Our target is a bacterial protein containing a DUF6471 domain, and the sequence we have may be just one domain of it. Our binder is a nanobody of 114 residues.

Here is the target: MYTILVSIRRYLHEEKNLFPFIRAELAKRNMTLEDLADSMKEMGIIKVSASSLSNKLNGHRNFLPDEMLVISKILDSDINLLFFNIEYTKRIQCS

And here is the starting nanobody: QVQLVESGGGLVQAEGSLRLSCLVSGDFSTDSDMGWYRQAPGKQREFVARIFSSGKINYADSVRGRFTISKDNSKKTLYLQMGSLQPEDTAVYYCRLLFGADYWGQGTQVTVSS

Structure prediction before any mutation:
Amino acid sequence: MYTILVSIRRYLHEEKNLFPFIRAELAKRNMTLEDLADSMKEMGIIKVSASSLSNKLNGHRNFLPDEMLVISKILDSDINLLFFNIEYTKRIQCS
Amino acid sequence: QVQLVESGGGLVQAEGSLRLSCLVSGDFSTDSDMGWYRQAPGKQREFVARIFSSGKINYADSVRGRFTISKDNSKKTLYLQMGSLQPEDTAVYYCRLLFGADYWGQGTQVTVSS
Repeated sequence: MYTILVSIRRYLHEEKNLFPFIRAELAKRNMTLEDLADSMKEMGIIKVSASSLSNKLNGHRNFLPDEMLVISKILDSDINLLFFNIEYTKRIQCS
Repeated sequence: QVQLVESGGGLVQAEGSLRLSCLVSGDFSTDSDMGWYRQAPGKQREFVARIFSSGKINYADSVRGRFTISKDNSKKTLYLQMGSLQPEDTAVYYCRLLFGADYWGQGTQVTVSS
């Protein structure tokens, strides 16, 4: 976890892949962008499509705050990691 | 208001089988996205299986071919049939529903002994 976070942040400053953690979570779940758009509609985001999500993931349009919140719930993931590539809990407990 | 209650967990020997149930109560659409997640001690919660509102089914790669998700709309119950269980499947299993909001059950413990 710690090592992966550092590597991905460096790529985001140098590469066009802006949202690697969103892409990773979709892959883990075998979700397409159409699946994500459908789930977002179930959560009340009416104006969303696979095409609009693709444009946002490629940096042509911004995610809105309610979209960020809903996506973080759908992917059961930290909004800061997904959208800002920041992991706050760098101290991982050994339990 | 929607409530989810998991049941069917327990102790099982490796290579054994269990069927988890998730009873959903309250006012919701049976076409809603429903799924199962699990969390092992000291690990992050992970996706297991999901039925989308369209009827499409997705599985995590680690359970594909061994687990089967299904639902019975007349009983308002989501199921997870777990076969070929291994010690790595030991976790608390959670039912999840996406219907206007994000709903989770309390979880049911599954323990697979070698």

The target site takes in the helical residues Arg29, Asp35, Asp38, Ser39, Glu42, Met43, Lys73 and Ile74, together with the loop residues Asn30, Met31, Thr32, Gly44 and Asp76. Numbers run sequentially along each chain, without any antibody numbering scheme.

Every structure and binding outcome here is computed, and none comes from an assay. Each design changes the current lead, our best binder so far, and is compared with it. We begin with a nanobody that cannot be placed on the target with confidence.

## Design 1

With lysine in place of Asn58, in the binder's CDR2, we get no predicted gain and no loss. A neutral amide becomes a long, positive side chain, but neither version has a reliable pose, so we have no contacts to interpret. We keep the starting sequence.

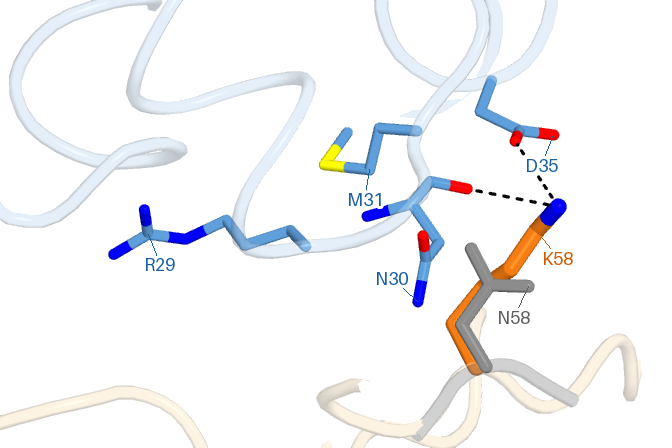
Lysine in place of Asn58, with the old side chain gray, the new one orange, and the target's Arg29, Asn30, Met31 and Asp35 blue. Each close-up shows one of several predicted models, with close polar atoms joined by dashes; only those that persist from model to model count as bonds in the text.

## Design 2

Now take phenylalanine in place of Asn58, plus two CDR3 changes: tyrosine in place of Gly100 and lysine in place of Asp102. The binder loses predicted affinity. We have added two rings and reversed a charge, and with the pose still uncertain we cannot say which matters.

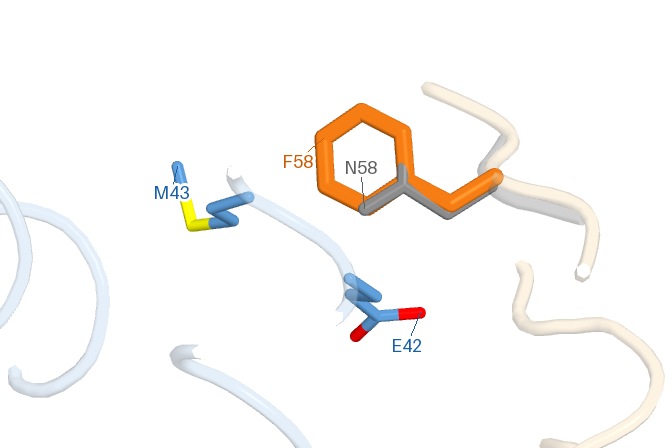
Phenylalanine in place of Asn58, with the old binder laid onto the new pose and the target's Glu42 and Met43 drawn.

## Design 3

Next we look at lysine in place of Leu98, in CDR3, and the predicted call is reduced binding. Trading a hydrophobic side chain for a charge can be costly if it has to be buried, though we have no trustworthy pose to check that against.

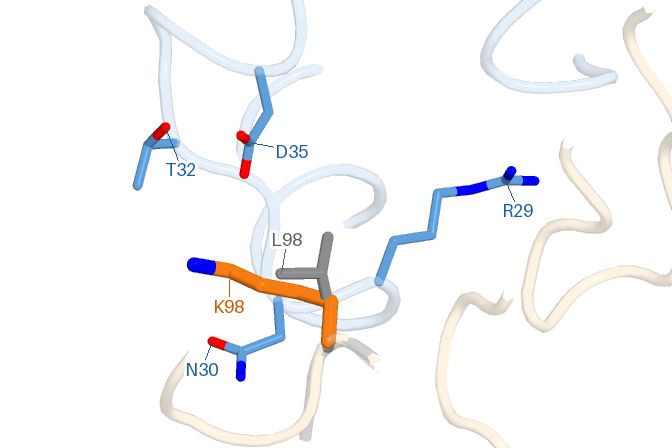
Lysine in place of Leu98, with the old binder laid onto the new pose and the target's Arg29, Asn30, Thr32 and Asp35 drawn.

## Design 4

For phenylalanine in place of Tyr59, in CDR2, the computed verdict is neutral. The ring stays, its hydroxyl goes, and the binder's position remains unresolved. The current lead stands.

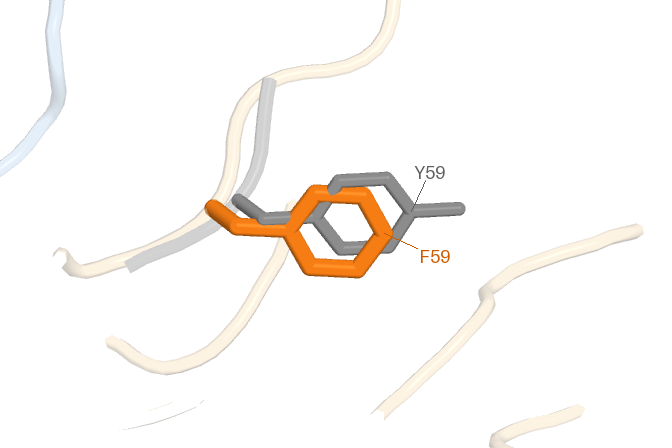
Phenylalanine in place of Tyr59, with no target residue near enough to draw.

## Design 5

Carrying glutamate in place of Arg50 and aspartate in place of Asn58 in CDR2, and serine in place of Arg96 in CDR3, the binder is expected to bind worse than the current lead. Two positive charges leave and two negative ones arrive. No dependable pose emerges, and this design alone cannot separate the three effects.

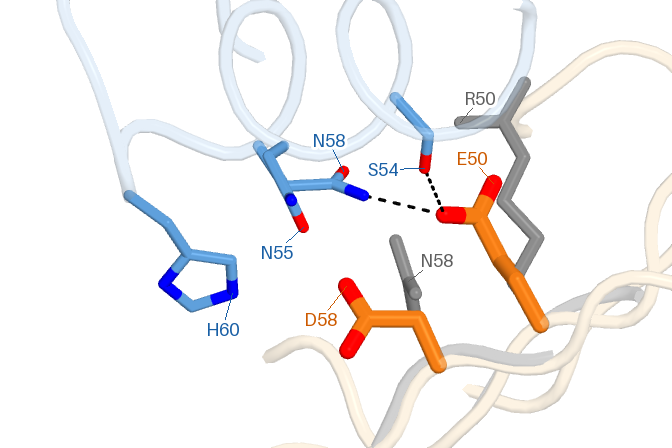
Aspartate in place of Asn58 and glutamate in place of Arg50, with the old binder laid onto the new pose and the target's Ser54, Asn55, Asn58 and His60 drawn.

## Design 6

Serine in place of Lys56, in CDR2, probably impairs binding, according to the prediction. Serine has neither lysine's reach nor its charge, but without a settled pose we cannot identify a lost partner.

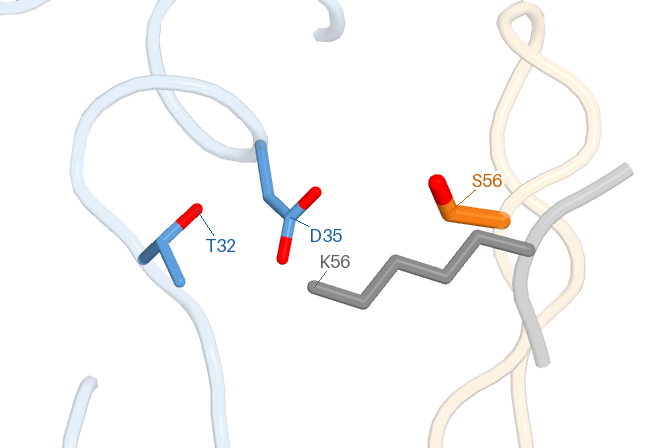
Serine in place of Lys56, shown with the target's Thr32 and Asp35.

## Design 7

The variant with tyrosine in place of Asp33, in CDR1, is predicted to bind worse, so we drop it. A small acid becomes a bulky ring, and again the geometry is too uncertain to explain the result.

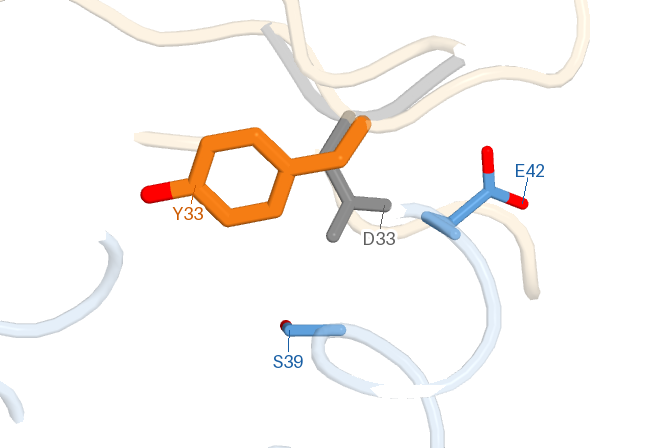
Tyrosine in place of Asp33, shown with the target's Ser39 and Glu42.

## Design 8

With aspartate in place of Asn58, this time by itself, the binder gains predicted affinity and becomes the current lead. We now have a pose to read, in which Asp58 just grazes the target's Arg29. Attraction between opposite charges is a plausible reason, and lysine here gave no benefit, but the contact is slight. The result also suggests that design 5 suffered from one or both arginine replacements.

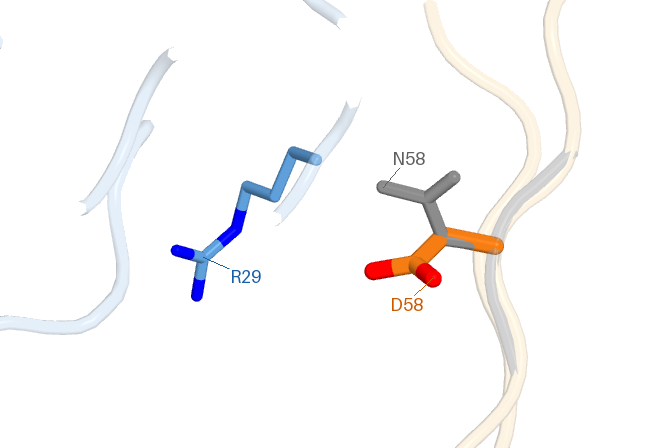
Aspartate in place of Asn58, with the old binder laid onto the new pose and the target's Arg29 drawn.

## Design 9

Here we have phenylalanine in place of Arg50 and proline in place of Ser54 in CDR2, with isoleucine in place of Phe99 in CDR3. The prediction is reduced binding. In the current lead, the binder's Arg50 hydrogen-bonds to the backbone of target Ile74, Ser54 rests against target Asp35, and Phe99 brushes target Glu42 and Met43. The variant has no reliable pose. Phenylalanine cannot make that hydrogen bond and proline restricts the loop, so either could contribute, as could the third change.

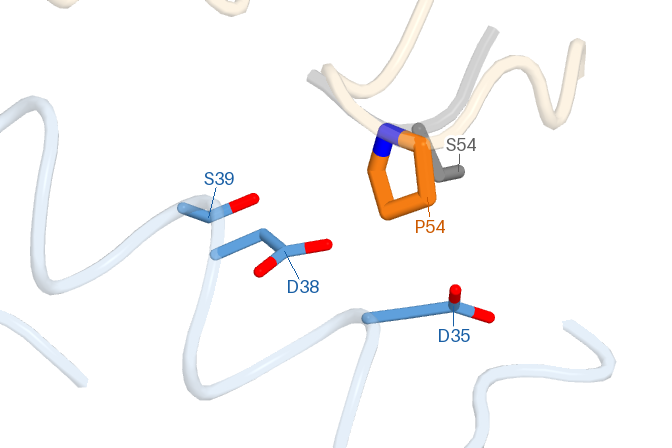
Proline in place of Ser54, with the variant laid onto the earlier pose and the target's Asp35, Asp38 and Ser39 drawn.

## Design 10

For leucine in place of Gly100, in CDR3, the computed verdict is favorable, and we carry it forward. Both residues make the same backbone-to-backbone hydrogen bond with the target's Glu42. What is new lies elsewhere: the binder's Asp58 forms a salt bridge with target Arg29. Leucine may steady a loop that glycine leaves flexible, but its own contacts do not explain the gain.

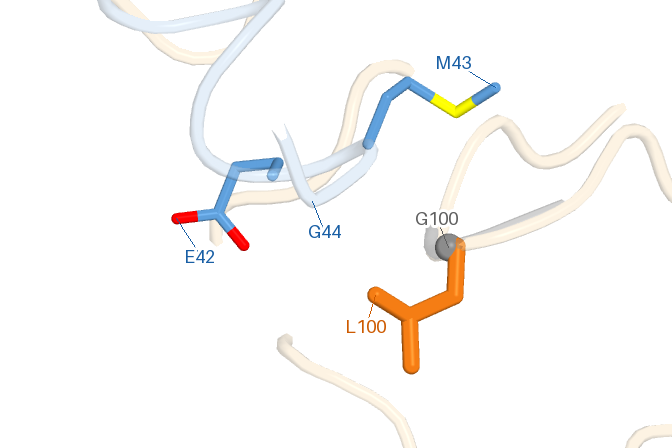
Leucine in place of Gly100, shown with the target's Glu42, Met43 and Gly44.

## Design 11

Carrying leucine in place of Ser29, in CDR1, the binder is predicted to bind far worse than the current lead. The serine hydrogen-bonds to the target's Glu42, and with leucine the pose becomes uncertain. A carboxylate presumably prefers a small hydrogen-bond donor to a hydrocarbon neighbor.

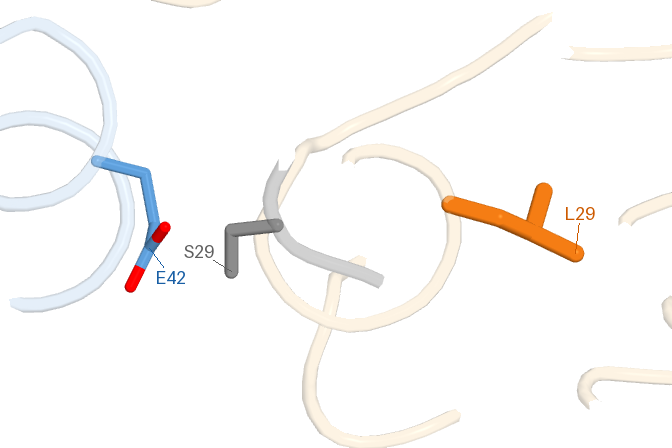
Leucine in place of Ser29, with the variant laid onto the earlier pose and the target's Glu42 drawn.

## Design 12

Leucine in place of Asp33 probably weakens binding, by this computation. The aspartate hydrogen-bonds to the target's Ser39, whereas leucine only skims Ser39 and Ile74. The binder's Phe52, Ser53 and Ser54 also lose their packing against target Arg29, Asp38 and Asp35, respectively. So that one polar contact may help seat CDR2 as well.

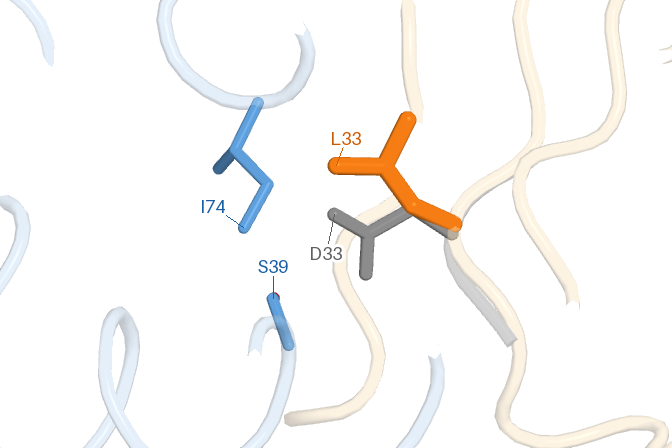
Leucine in place of Asp33, shown with the target's Ser39 and Ile74.

## Design 13

The variant with glycine in place of Asp33 is predicted to bind far worse, and we drop it. The side chain that reached target Ser39 is gone, and so is any clear pose. Tyrosine, leucine and glycine all fall short here, which suggests that a short hydrogen-bond acceptor matters more than size alone.

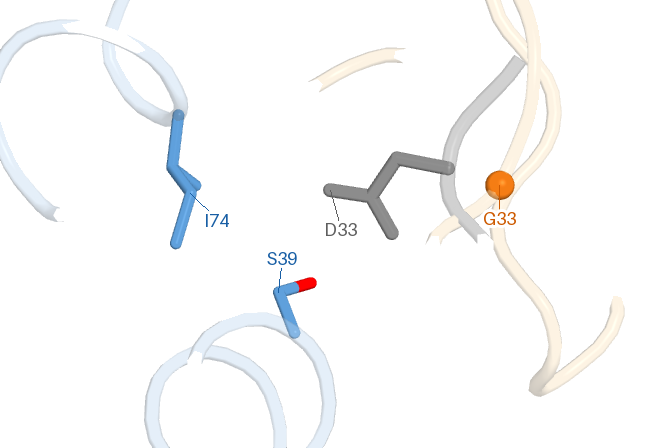
Glycine in place of Asp33, with the variant laid onto the earlier pose and the target's Ser39 and Ile74 drawn.

## Design 14

With tryptophan in place of Arg50, isoleucine in place of Leu98 and valine in place of Leu100, the binder loses a great deal of predicted affinity. In the current lead, Arg50 lies against target Ile74 and bonds to its backbone. Leu98 nestles against target Met43, Lys73 and Ile74, and Leu100 makes its backbone bond to Glu42. The variant cannot be placed confidently. A bulky ring or two side chains branching close to the backbone could disturb this fit, but we cannot apportion the loss.

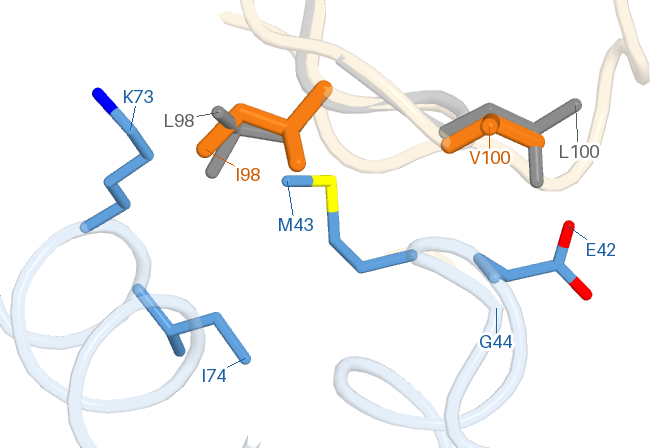
Isoleucine in place of Leu98 and valine in place of Leu100, with the variant laid onto the earlier pose and the target's Glu42, Met43, Gly44, Lys73 and Ile74 drawn.

## Design 15

We look at asparagine in place of Arg50 alone, and the predicted call is sharply reduced binding. The binder's arginine sits near target Arg29, a like charge, so removing it might seem helpful. Yet the pose is no longer dependable. Asparagine is probably too short to reproduce arginine's packing and hydrogen bonding at target Ile74.

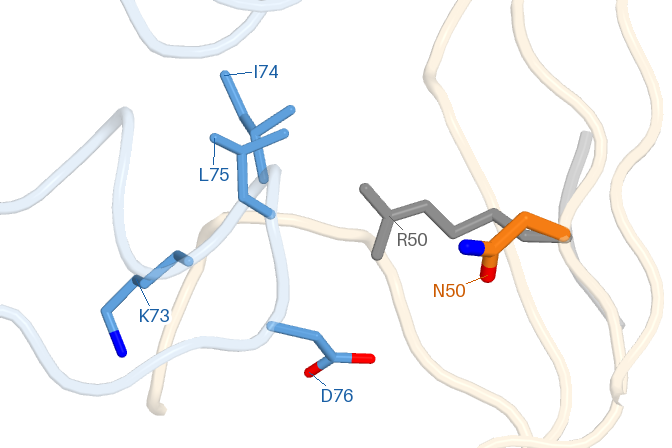
Asparagine in place of Arg50, with the variant laid onto the earlier pose and the target's Lys73, Ile74, Leu75 and Asp76 drawn.

## Design 16

For tyrosine in place of Leu100, the computed verdict is unfavorable. The backbone bond to target Glu42 survives, and the ring adds packing against target Met43 and Gly44. However, the binder's Asp102 no longer packs against target Lys73. Perhaps accommodating the ring shifts CDR3, so that extra contact in one spot costs contact in another.

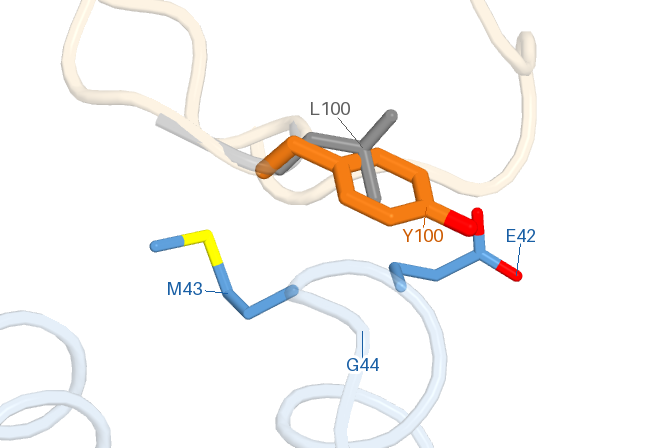
Tyrosine in place of Leu100, shown with the target's Glu42, Met43 and Gly44.

## Design 17

Carrying asparagine in place of Asp31 in CDR1, isoleucine in place of Phe52 in CDR2 and tyrosine in place of Phe99 in CDR3, the binder is predicted to bind better than the current lead, and replaces it.

Asp31 puts a negative charge near the target's Glu42, while neutral Asn31 packs against it, plausibly relieving repulsion. Phe52 lies against target Arg29 and Met31, and Ile52 against Met31 and Asp35. Tyr99, like the phenylalanine, makes only glancing contact with Glu42 and Met43. We cannot credit any one change, and the gain comes despite losing the Arg50 bond to target Ile74, the Ser54 packing on target Asp35 and the Asp58 salt bridge.

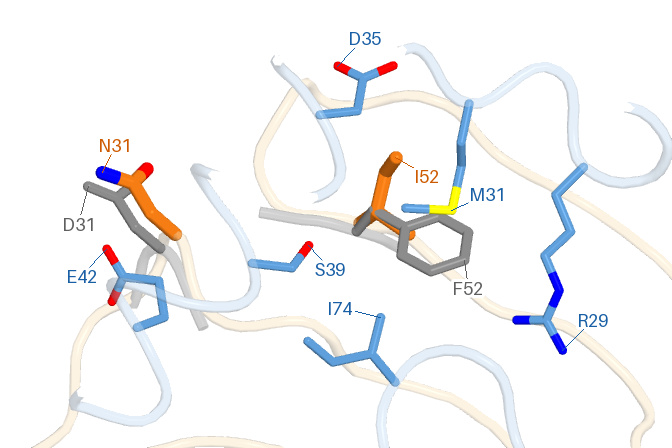
Isoleucine in place of Phe52 and asparagine in place of Asp31, shown with the target's Arg29, Met31, Asp35, Ser39, Glu42 and Ile74.

## The resulting binder

Design 17 is our best overall, with this sequence: QVQLVESGGGLVQAEGSLRLSCLVSGDFSTNSDMGWYRQAPGKQREFVARIISSGKIDYADSVRGRFTISKDNSKKTLYLQMGSLQPEDTAVYYCRLLYLADYWGQGTQVTVSS

It carries Asn31, Ile52, Asp58, Tyr99 and Leu100. It is predicted to bind far better than the starting nanobody, although confidence in its interface is only moderate.

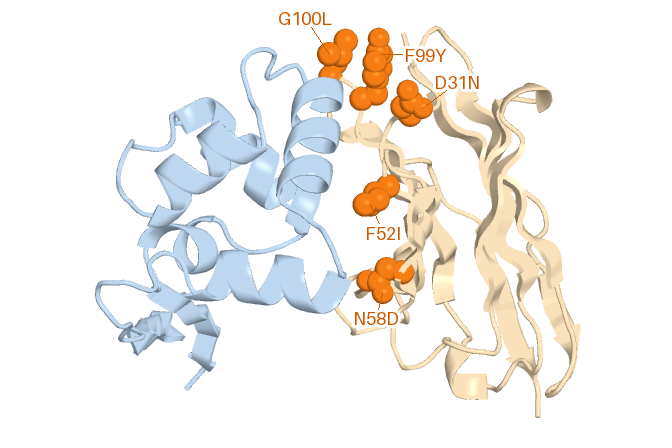
The whole final complex, with the target pale blue, the binder pale orange and the side chains that differ from the start as orange spheres.

## What this target wants

The predictions favor polar partners along the target's acidic helix. The binder's Ser29 hydrogen-bonds to Glu42, neutral Asn31 rests against it, and Asp33 bonds to Ser39. In CDR2, Ser53 packs on target Asp38, Ser54 hydrogen-bonds to Asp35, and Lys56 forms a salt bridge with Asp35 while bonding to the backbone of Asn30.

Hydrophobic side chains suit particular spots: the binder's Leu98 against target Met43, Lys73 and Ile74, and Ile52 against target Met31 and Asp35. Nearby, the binder's Arg96 and Asp102 form salt bridges with target Asp76 and Lys73, respectively, and framework Tyr37 hydrogen-bonds to Asp76. Of these last three, none is tested alone.

The predictions also favor the binder's Arg50, which ends up packed against target Arg29 despite their like charges. They favor aspartate at binder position 58, although its salt bridge does not last, and leucine over glycine or tyrosine at 100, where the backbone bonds to target Glu42.

What they discourage is giving up the binder's small polar residues at 29 and 33, shortening Arg50 or Lys56, putting lysine at 98, or adding a ring at 100 simply because it touches more of the target.